A glutamate juts from a helix in the middle of this site, with more acidic side chains on either side and a loop alongside. The target is a bacterial DUF4332 domain-containing protein, and the binder is an antibody Fv. Every structure here is computed, and every effect on binding is a prediction drawn from the modelled interface, not a measurement.

Target: MIAASEIWGKRIGQDDLKIVEGIGPKICELLNNTGINTWSELADTTVERLQEILESAGDSYAIHNPSTWPRQAAMANDAKWSDLKAWQDELDGGKE

Starting design: VH: EVQLQQSGPELVKPGASVKISCKASGYTSPRDTIHWVKQSHGKSLEWVGYTAIRYGGTGYNQKFKSKATLTLDNSSRTAYMELRSLTSEDSAVYYCVRRVLLKKSKRPFYWGQGTTLTVSS VL: DIKMTQSPSSMYASLGERVTITCKASQGIDDFVSWFQQKPGKSPKTLIYRANNLKDGVPSRFSGSGSGQDYSLTISSLEYEDMGIYYCLQSYLHPATFGAGTKLELK

That glutamate is E48. Binder residues are marked heavy-chain or light-chain and numbered sequentially along each chain; unmarked residues are the target's. Each trial edits the incumbent, the best design so far.

The first trial is light-chain S91T in CDR-L3, where the serine hydrogen-bonds to E48 and, through its backbone, to T46. With it introduced, predicted affinity holds steady. Threonine keeps both bonds, probably because it keeps the hydroxyl, and rests against E48, while light-chain Y92 loses its bond to R49. The starting design stays.

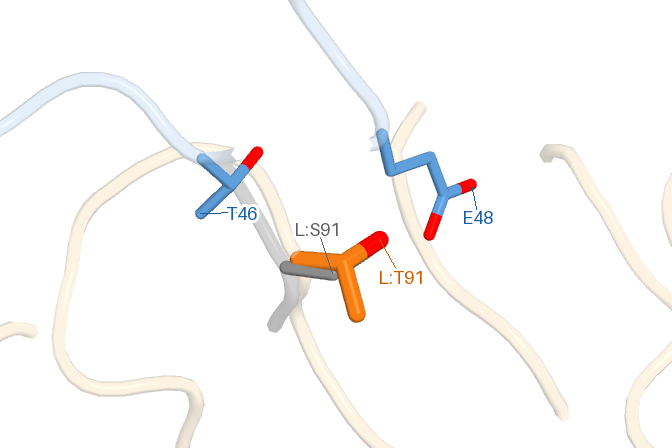
Light-chain S91T beside T46 and E48, with the old side chain gray, the new one orange and target residues blue. Dashes in these pictures mark polar contacts in a single prediction; some don't hold up in repeat predictions, and the text doesn't count them.

Light-chain H94R replaces a histidine that lies against D44 and bonds to it backbone to backbone. Carrying it, the binder should attach about as firmly. The pose changes, however, with arginine salt-bridging E55 and touching A57 and G58. The tie thus compares different arrangements, and histidine stays.

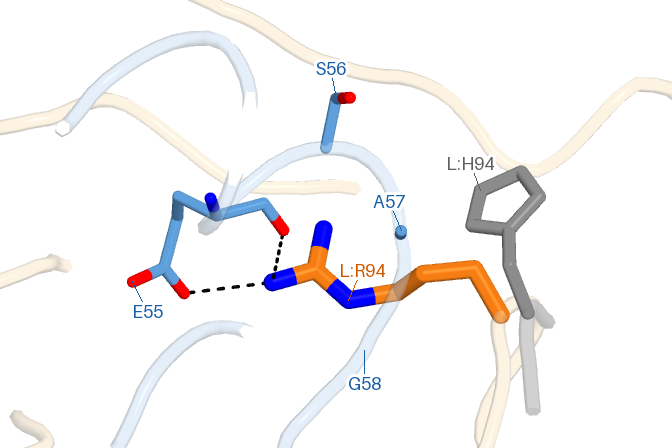
Light-chain H94R near E55, A57 and G58, with the old binder laid onto the new pose.

Light-chain F32G removes a CDR-L1 ring that covers E48, R49 and E52. The thing to know is that it greatly weakens the predicted interaction. The variant finds no reliable placement, suggesting that the ring helps seat the antibody on the stems of those charged side chains.

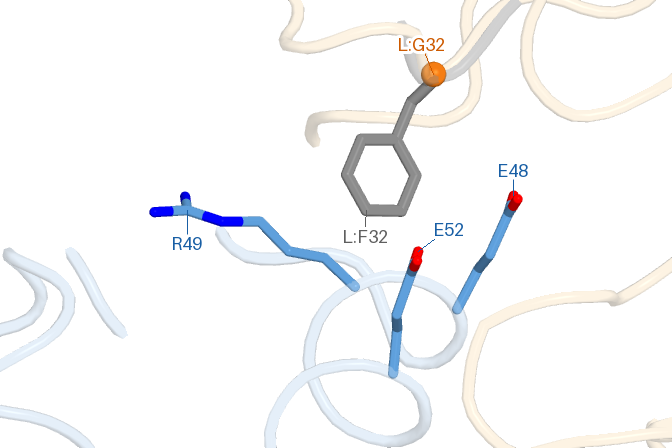
Light-chain F32G by E48, R49 and E52, with the variant laid onto the earlier pose.

Heavy-chain T58S trims a CDR-H2 threonine that hydrogen-bonds to R71. Against the incumbent, it likely loses on binding. Serine bonds to R71 through its backbone instead; perhaps threonine's methyl helps orient the hydroxyl.

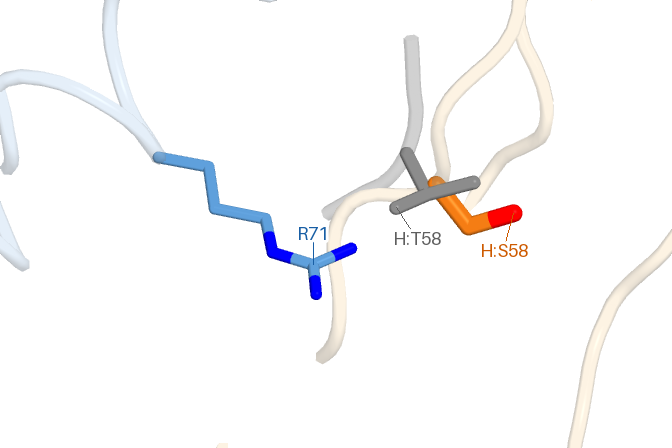
Heavy-chain T58S beside R71.

Light-chain L93Y exchanges a leucine resting on D44. Placed in the incumbent, it shifts predicted binding favorably and is carried forward. Tyrosine only grazes D44 and T46, so its contacts do not explain the gain.

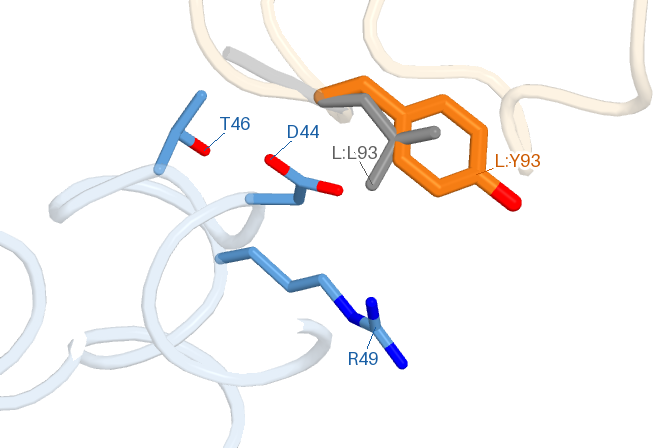
Light-chain L93Y near D44, T46 and R49.

Heavy-chain G57R adds a long cation where a CDR-H2 glycine skims S67 and T68. With it introduced, predicted affinity falls. The antibody sits differently, with arginine against A57, perhaps because the original position leaves too little room.

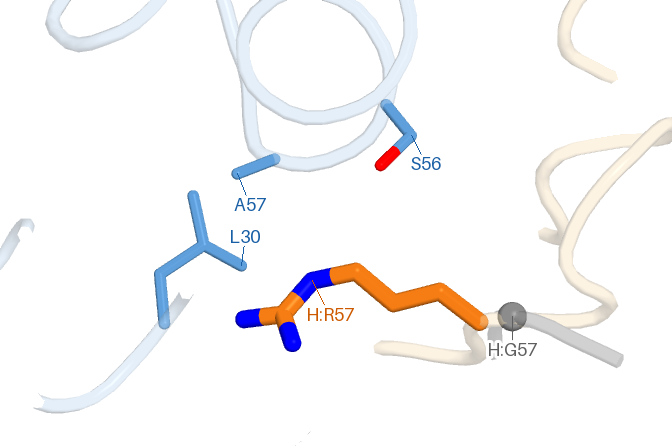
Heavy-chain G57R near L30, S56 and A57, with the old binder laid onto the new pose.

Next comes heavy-chain R107F + light-chain S91E + light-chain Y92H. The CDR-H3 arginine bonds to Q51 and salt-bridges E55, while the serine and tyrosine bond to E48 and R49 respectively, and both to T46. Carrying these edits, the binder is expected to attach far less firmly. Phenylalanine lies on Q51 and E52 without a salt bridge, histidine retains R49, and the new glutamate crowds E48. Repulsion and the lost charge pair are plausible causes, though neither is isolated.

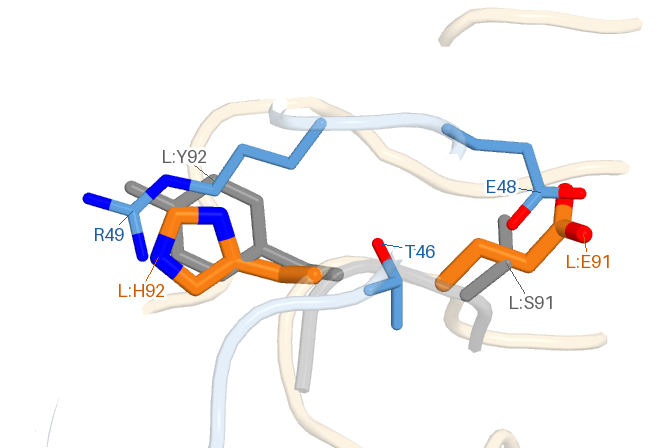
Light-chain S91E + Y92H beside T46, E48 and R49.

Heavy-chain G57S + light-chain R50Q + light-chain S91Y alters the glycine near S67, a CDR-L2 arginine paired with E52, and the serine bonded to E48. This combination greatly weakens the modelled interaction. The new serine bonds to S67, but glutamine merely brushes E52, and tyrosine leans on E48 without bonding to it. Heavy-chain R99 loses its salt bridge to E48 and light-chain F32 its contact there. Disruption around both glutamates may be responsible.

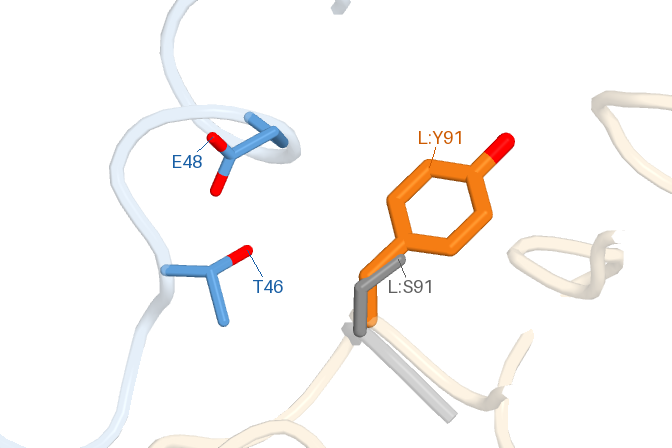
Light-chain S91Y beside T46 and E48.

Light-chain Y93Q replaces the tyrosine that grazes D44 and T46. Against the incumbent, it likely loses on binding. Glutamine settles against D44, but light-chain Y92 loses its backbone bond to T46. The ring may support the loop's shape more than it grips the target.

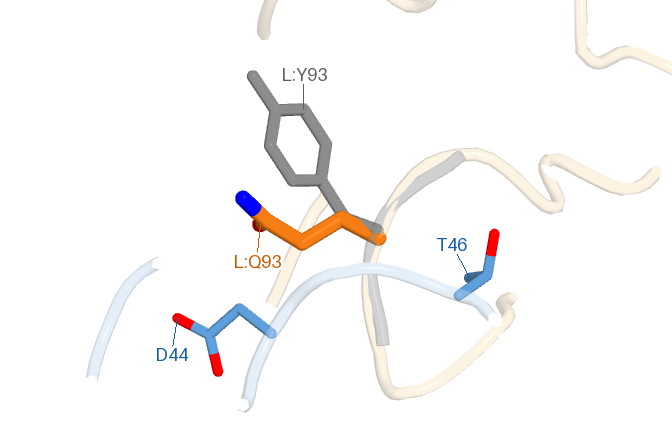
Light-chain Y93Q near D44 and T46.

Heavy-chain P30I + heavy-chain Y50W + light-chain Y93E changes a CDR-H1 proline whose backbone bonds to N65, a CDR-H2 tyrosine touching V47 and bonding to the S67 backbone, and the tyrosine by D44. Placed in the incumbent, the set shifts predicted binding unfavorably. In a different pose, isoleucine meets E48, tryptophan lies on E52, E55 and S56, and glutamate drifts toward K26. No single edit can be blamed.

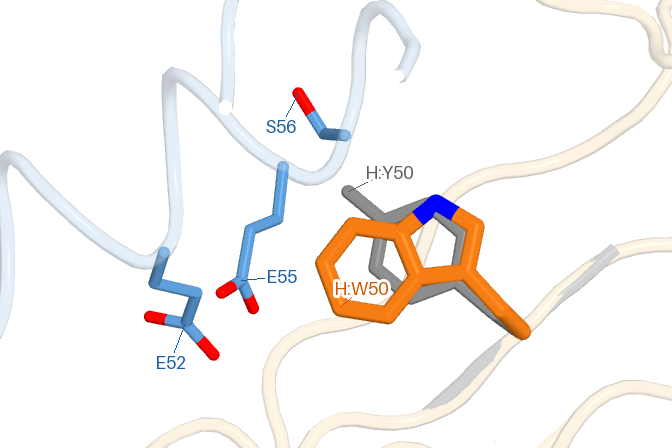
Heavy-chain Y50W by E52, E55 and S56, with the old binder laid onto the new pose.

Heavy-chain R99V removes a CDR-H3 arginine that lies against E48 and salt-bridges it. With it introduced, predicted affinity holds steady. Valine makes no lasting target contact, so the bridge apparently adds little, perhaps because burying the charges costs what pairing them returns.

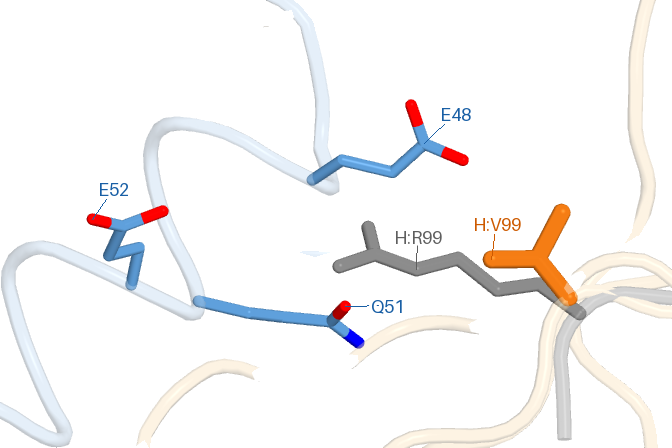
Heavy-chain R99V near E48, Q51 and E52.

Heavy-chain R99Y puts a ring in place of that same partner of E48. Carrying it, the binder should attach with about equal firmness. Tyrosine rests on E48, again suggesting that charge here is optional. The incumbent keeps arginine.

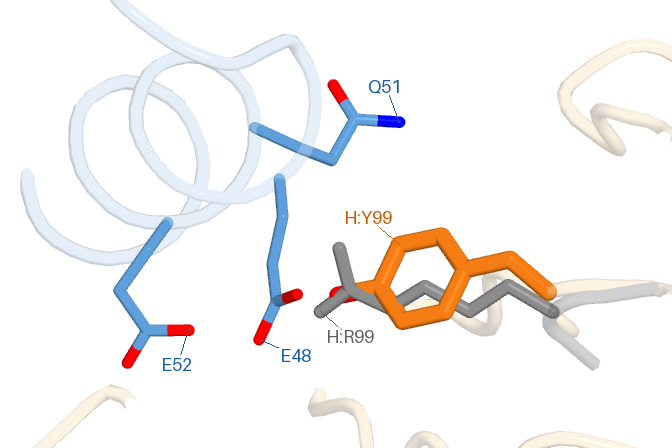
Heavy-chain R99Y near E48, Q51 and E52.

Light-chain F32L swaps the ring over E48, R49 and E52 for a branched side chain. The thing to know is that it weakens the predicted interaction. Leucine touches the same residues, and light-chain Y92 even gains a bond between its backbone and that of T46. A broad, flat ring probably covers this patch better than leucine, and far better than glycine.

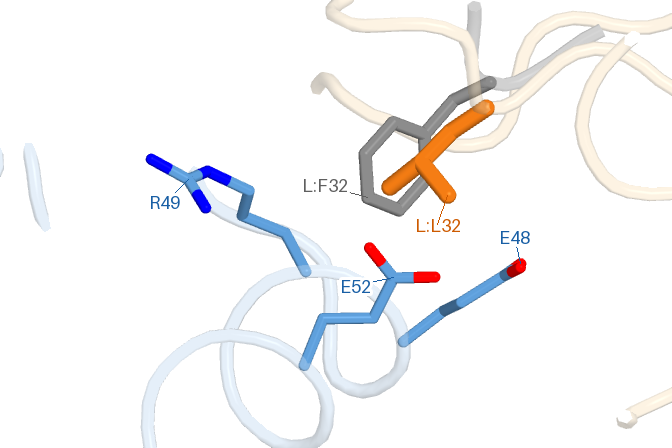
Light-chain F32L against E48, R49 and E52.

Light-chain H94Y returns to the histidine on D44. Against the incumbent, it likely wins on binding, and it is kept. Tyrosine preserves the D44 contacts, spreads over T45, T46 and P70, and hydrogen-bonds to the V47 backbone, while light-chain Y92 gains a backbone-to-backbone bond with T46. The longer ring seems to fill a recess that histidine cannot span.

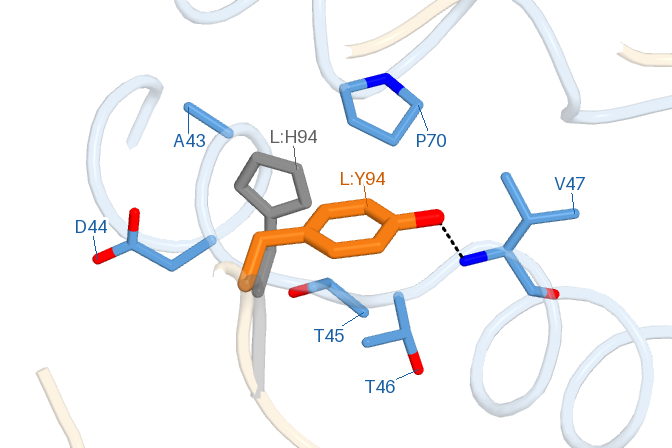
Light-chain H94Y among D44, T45, T46, V47 and P70.

Heavy-chain A52P + heavy-chain R99N + light-chain S91T changes a CDR-H2 alanine skimming S67, the arginine bonded to E48 and now Q51, and the serine bonded to T46 and E48. Placed in the incumbent, the set shifts predicted binding favorably, and all three edits go forward. Proline sits against S67, asparagine hardly reaches E48, and threonine keeps the serine's bonds. Heavy-chain R31 gains contacts with I63, H64 and N65, while heavy-chain Y50 lets go of V47 and S67, and heavy-chain T58 loses its side-chain bond to R71. Proline may stiffen its loop usefully, but it is never tested alone.

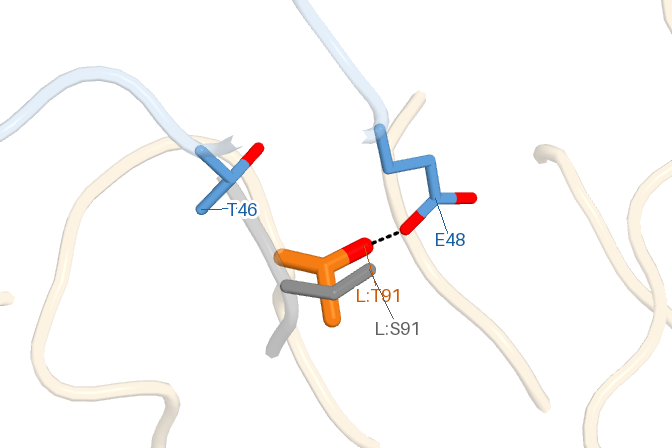
Light-chain S91T beside T46 and E48.

Heavy-chain R54Q + heavy-chain Y55R + light-chain Y93D alters a CDR-H2 arginine brushing N65, its neighbor lying on T68, L91 and K95, and the tyrosine now resting on D44 and T45. With these introduced, predicted affinity falls sharply. Glutamine has no stable partner, the new arginine meets Q51 and E55, and aspartate ends up near K26 and A57. The antibody appears displaced, possibly through losing both rings or bringing an acid toward D44.

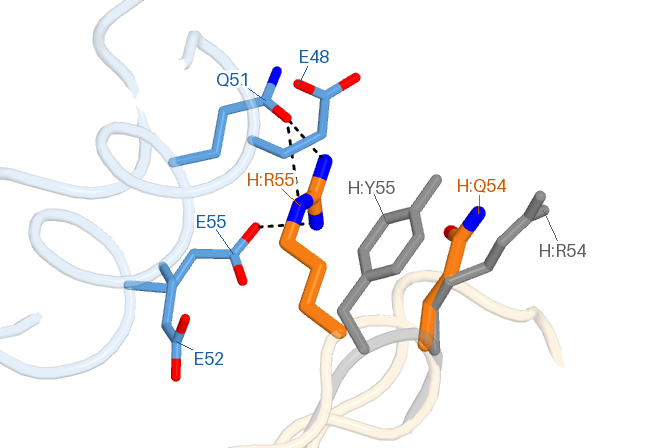
Heavy-chain R54Q + Y55R near E48, Q51, E52 and E55, with the old binder laid onto the new pose.

Light-chain Y94S shortens the tyrosine reaching from D44 to V47 and P70. Carrying it, the binder is expected to attach far less firmly. Serine keeps only the D44 contacts, and heavy-chain R31 loses I63, H64 and N65. Heavy-chain Y50 regains V47 and S67, but this apparently cannot replace the ring and its well-placed hydroxyl.

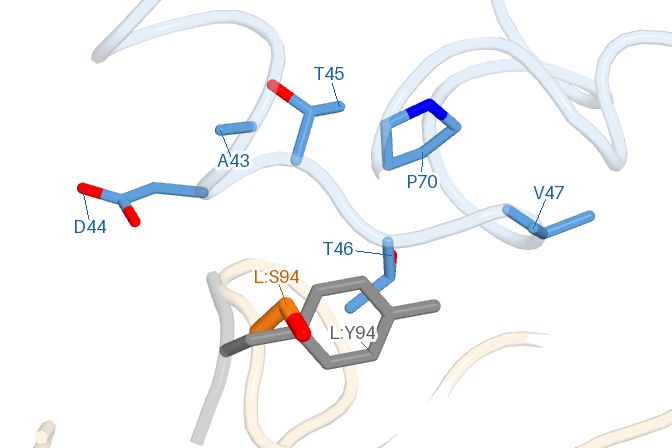
Light-chain Y94S near D44, T45, T46, V47 and P70.

Heavy-chain R31E reverses the charge of a CDR-H1 arginine that bonds to the backbone of A62, I63 and H64, touches N65, and holds Q51 through its own backbone. This leaves the predicted interaction about where it was. Only the Q51 bond survives, so the side-chain contacts seem to contribute little. Arginine stays.

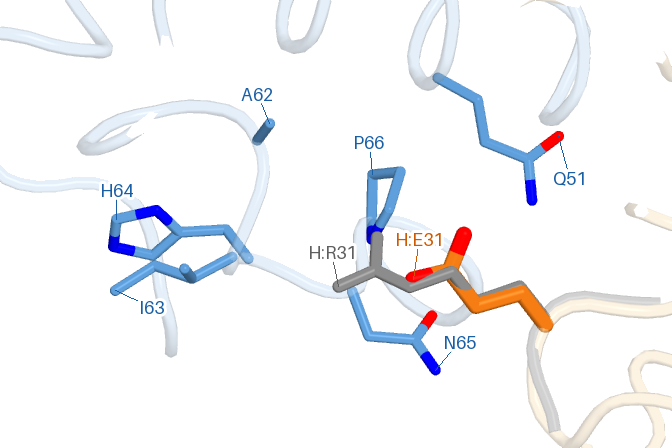
Heavy-chain R31E near Q51, A62, I63, H64 and N65.

The best design overall carries heavy-chain A52P + R99N and light-chain S91T + L93Y + H94Y. Its interface is confidently modelled, and it is predicted to bind far better than the start.

Final design: VH: EVQLQQSGPELVKPGASVKISCKASGYTSPRDTIHWVKQSHGKSLEWVGYTPIRYGGTGYNQKFKSKATLTLDNSSRTAYMELRSLTSEDSAVYYCVRNVLLKKSKRPFYWGQGTTLTVSS VL: DIKMTQSPSSMYASLGERVTITCKASQGIDDFVSWFQQKPGKSPKTLIYRANNLKDGVPSRFSGSGSGQDYSLTISSLEYEDMGIYYCLQTYYYPATFGAGTKLELK

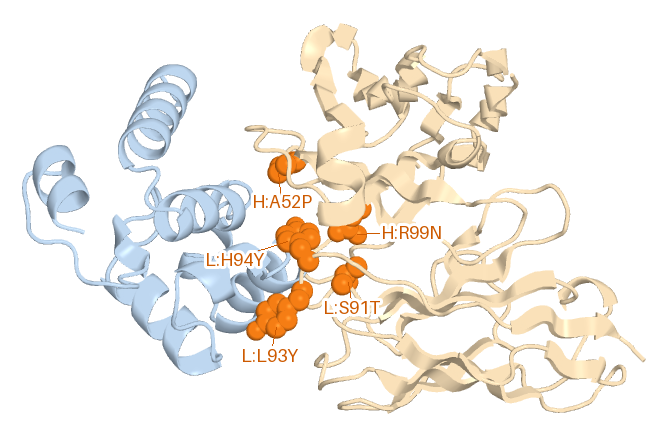
The final complex, target pale blue and binder pale orange, with side chains that differ from the start as orange spheres.

For this target, the predictions favor light-chain aromatics above all: phenylalanine at 32 over E48, R49 and E52, tyrosine at 94 reaching V47 and P70, and tyrosine at 93 beside D44. Light-chain 91 suits a small hydroxyl facing E48, and heavy-chain 58 prefers threonine to serine by R71. Light-chain R50 and heavy-chain R107, paired with the acidic helix, and heavy-chain Y55 look worth keeping, with heavy-chain P52 against S67, though all are tested only in combinations. Heavy-chain 99 and 31 tolerate losing their arginines, however convincing the contacts look. The predictions argue against shrinking the light-chain rings, against arginine at heavy-chain 57 and, more tentatively, against bulk at light-chain 91 or acids facing E48 and D44.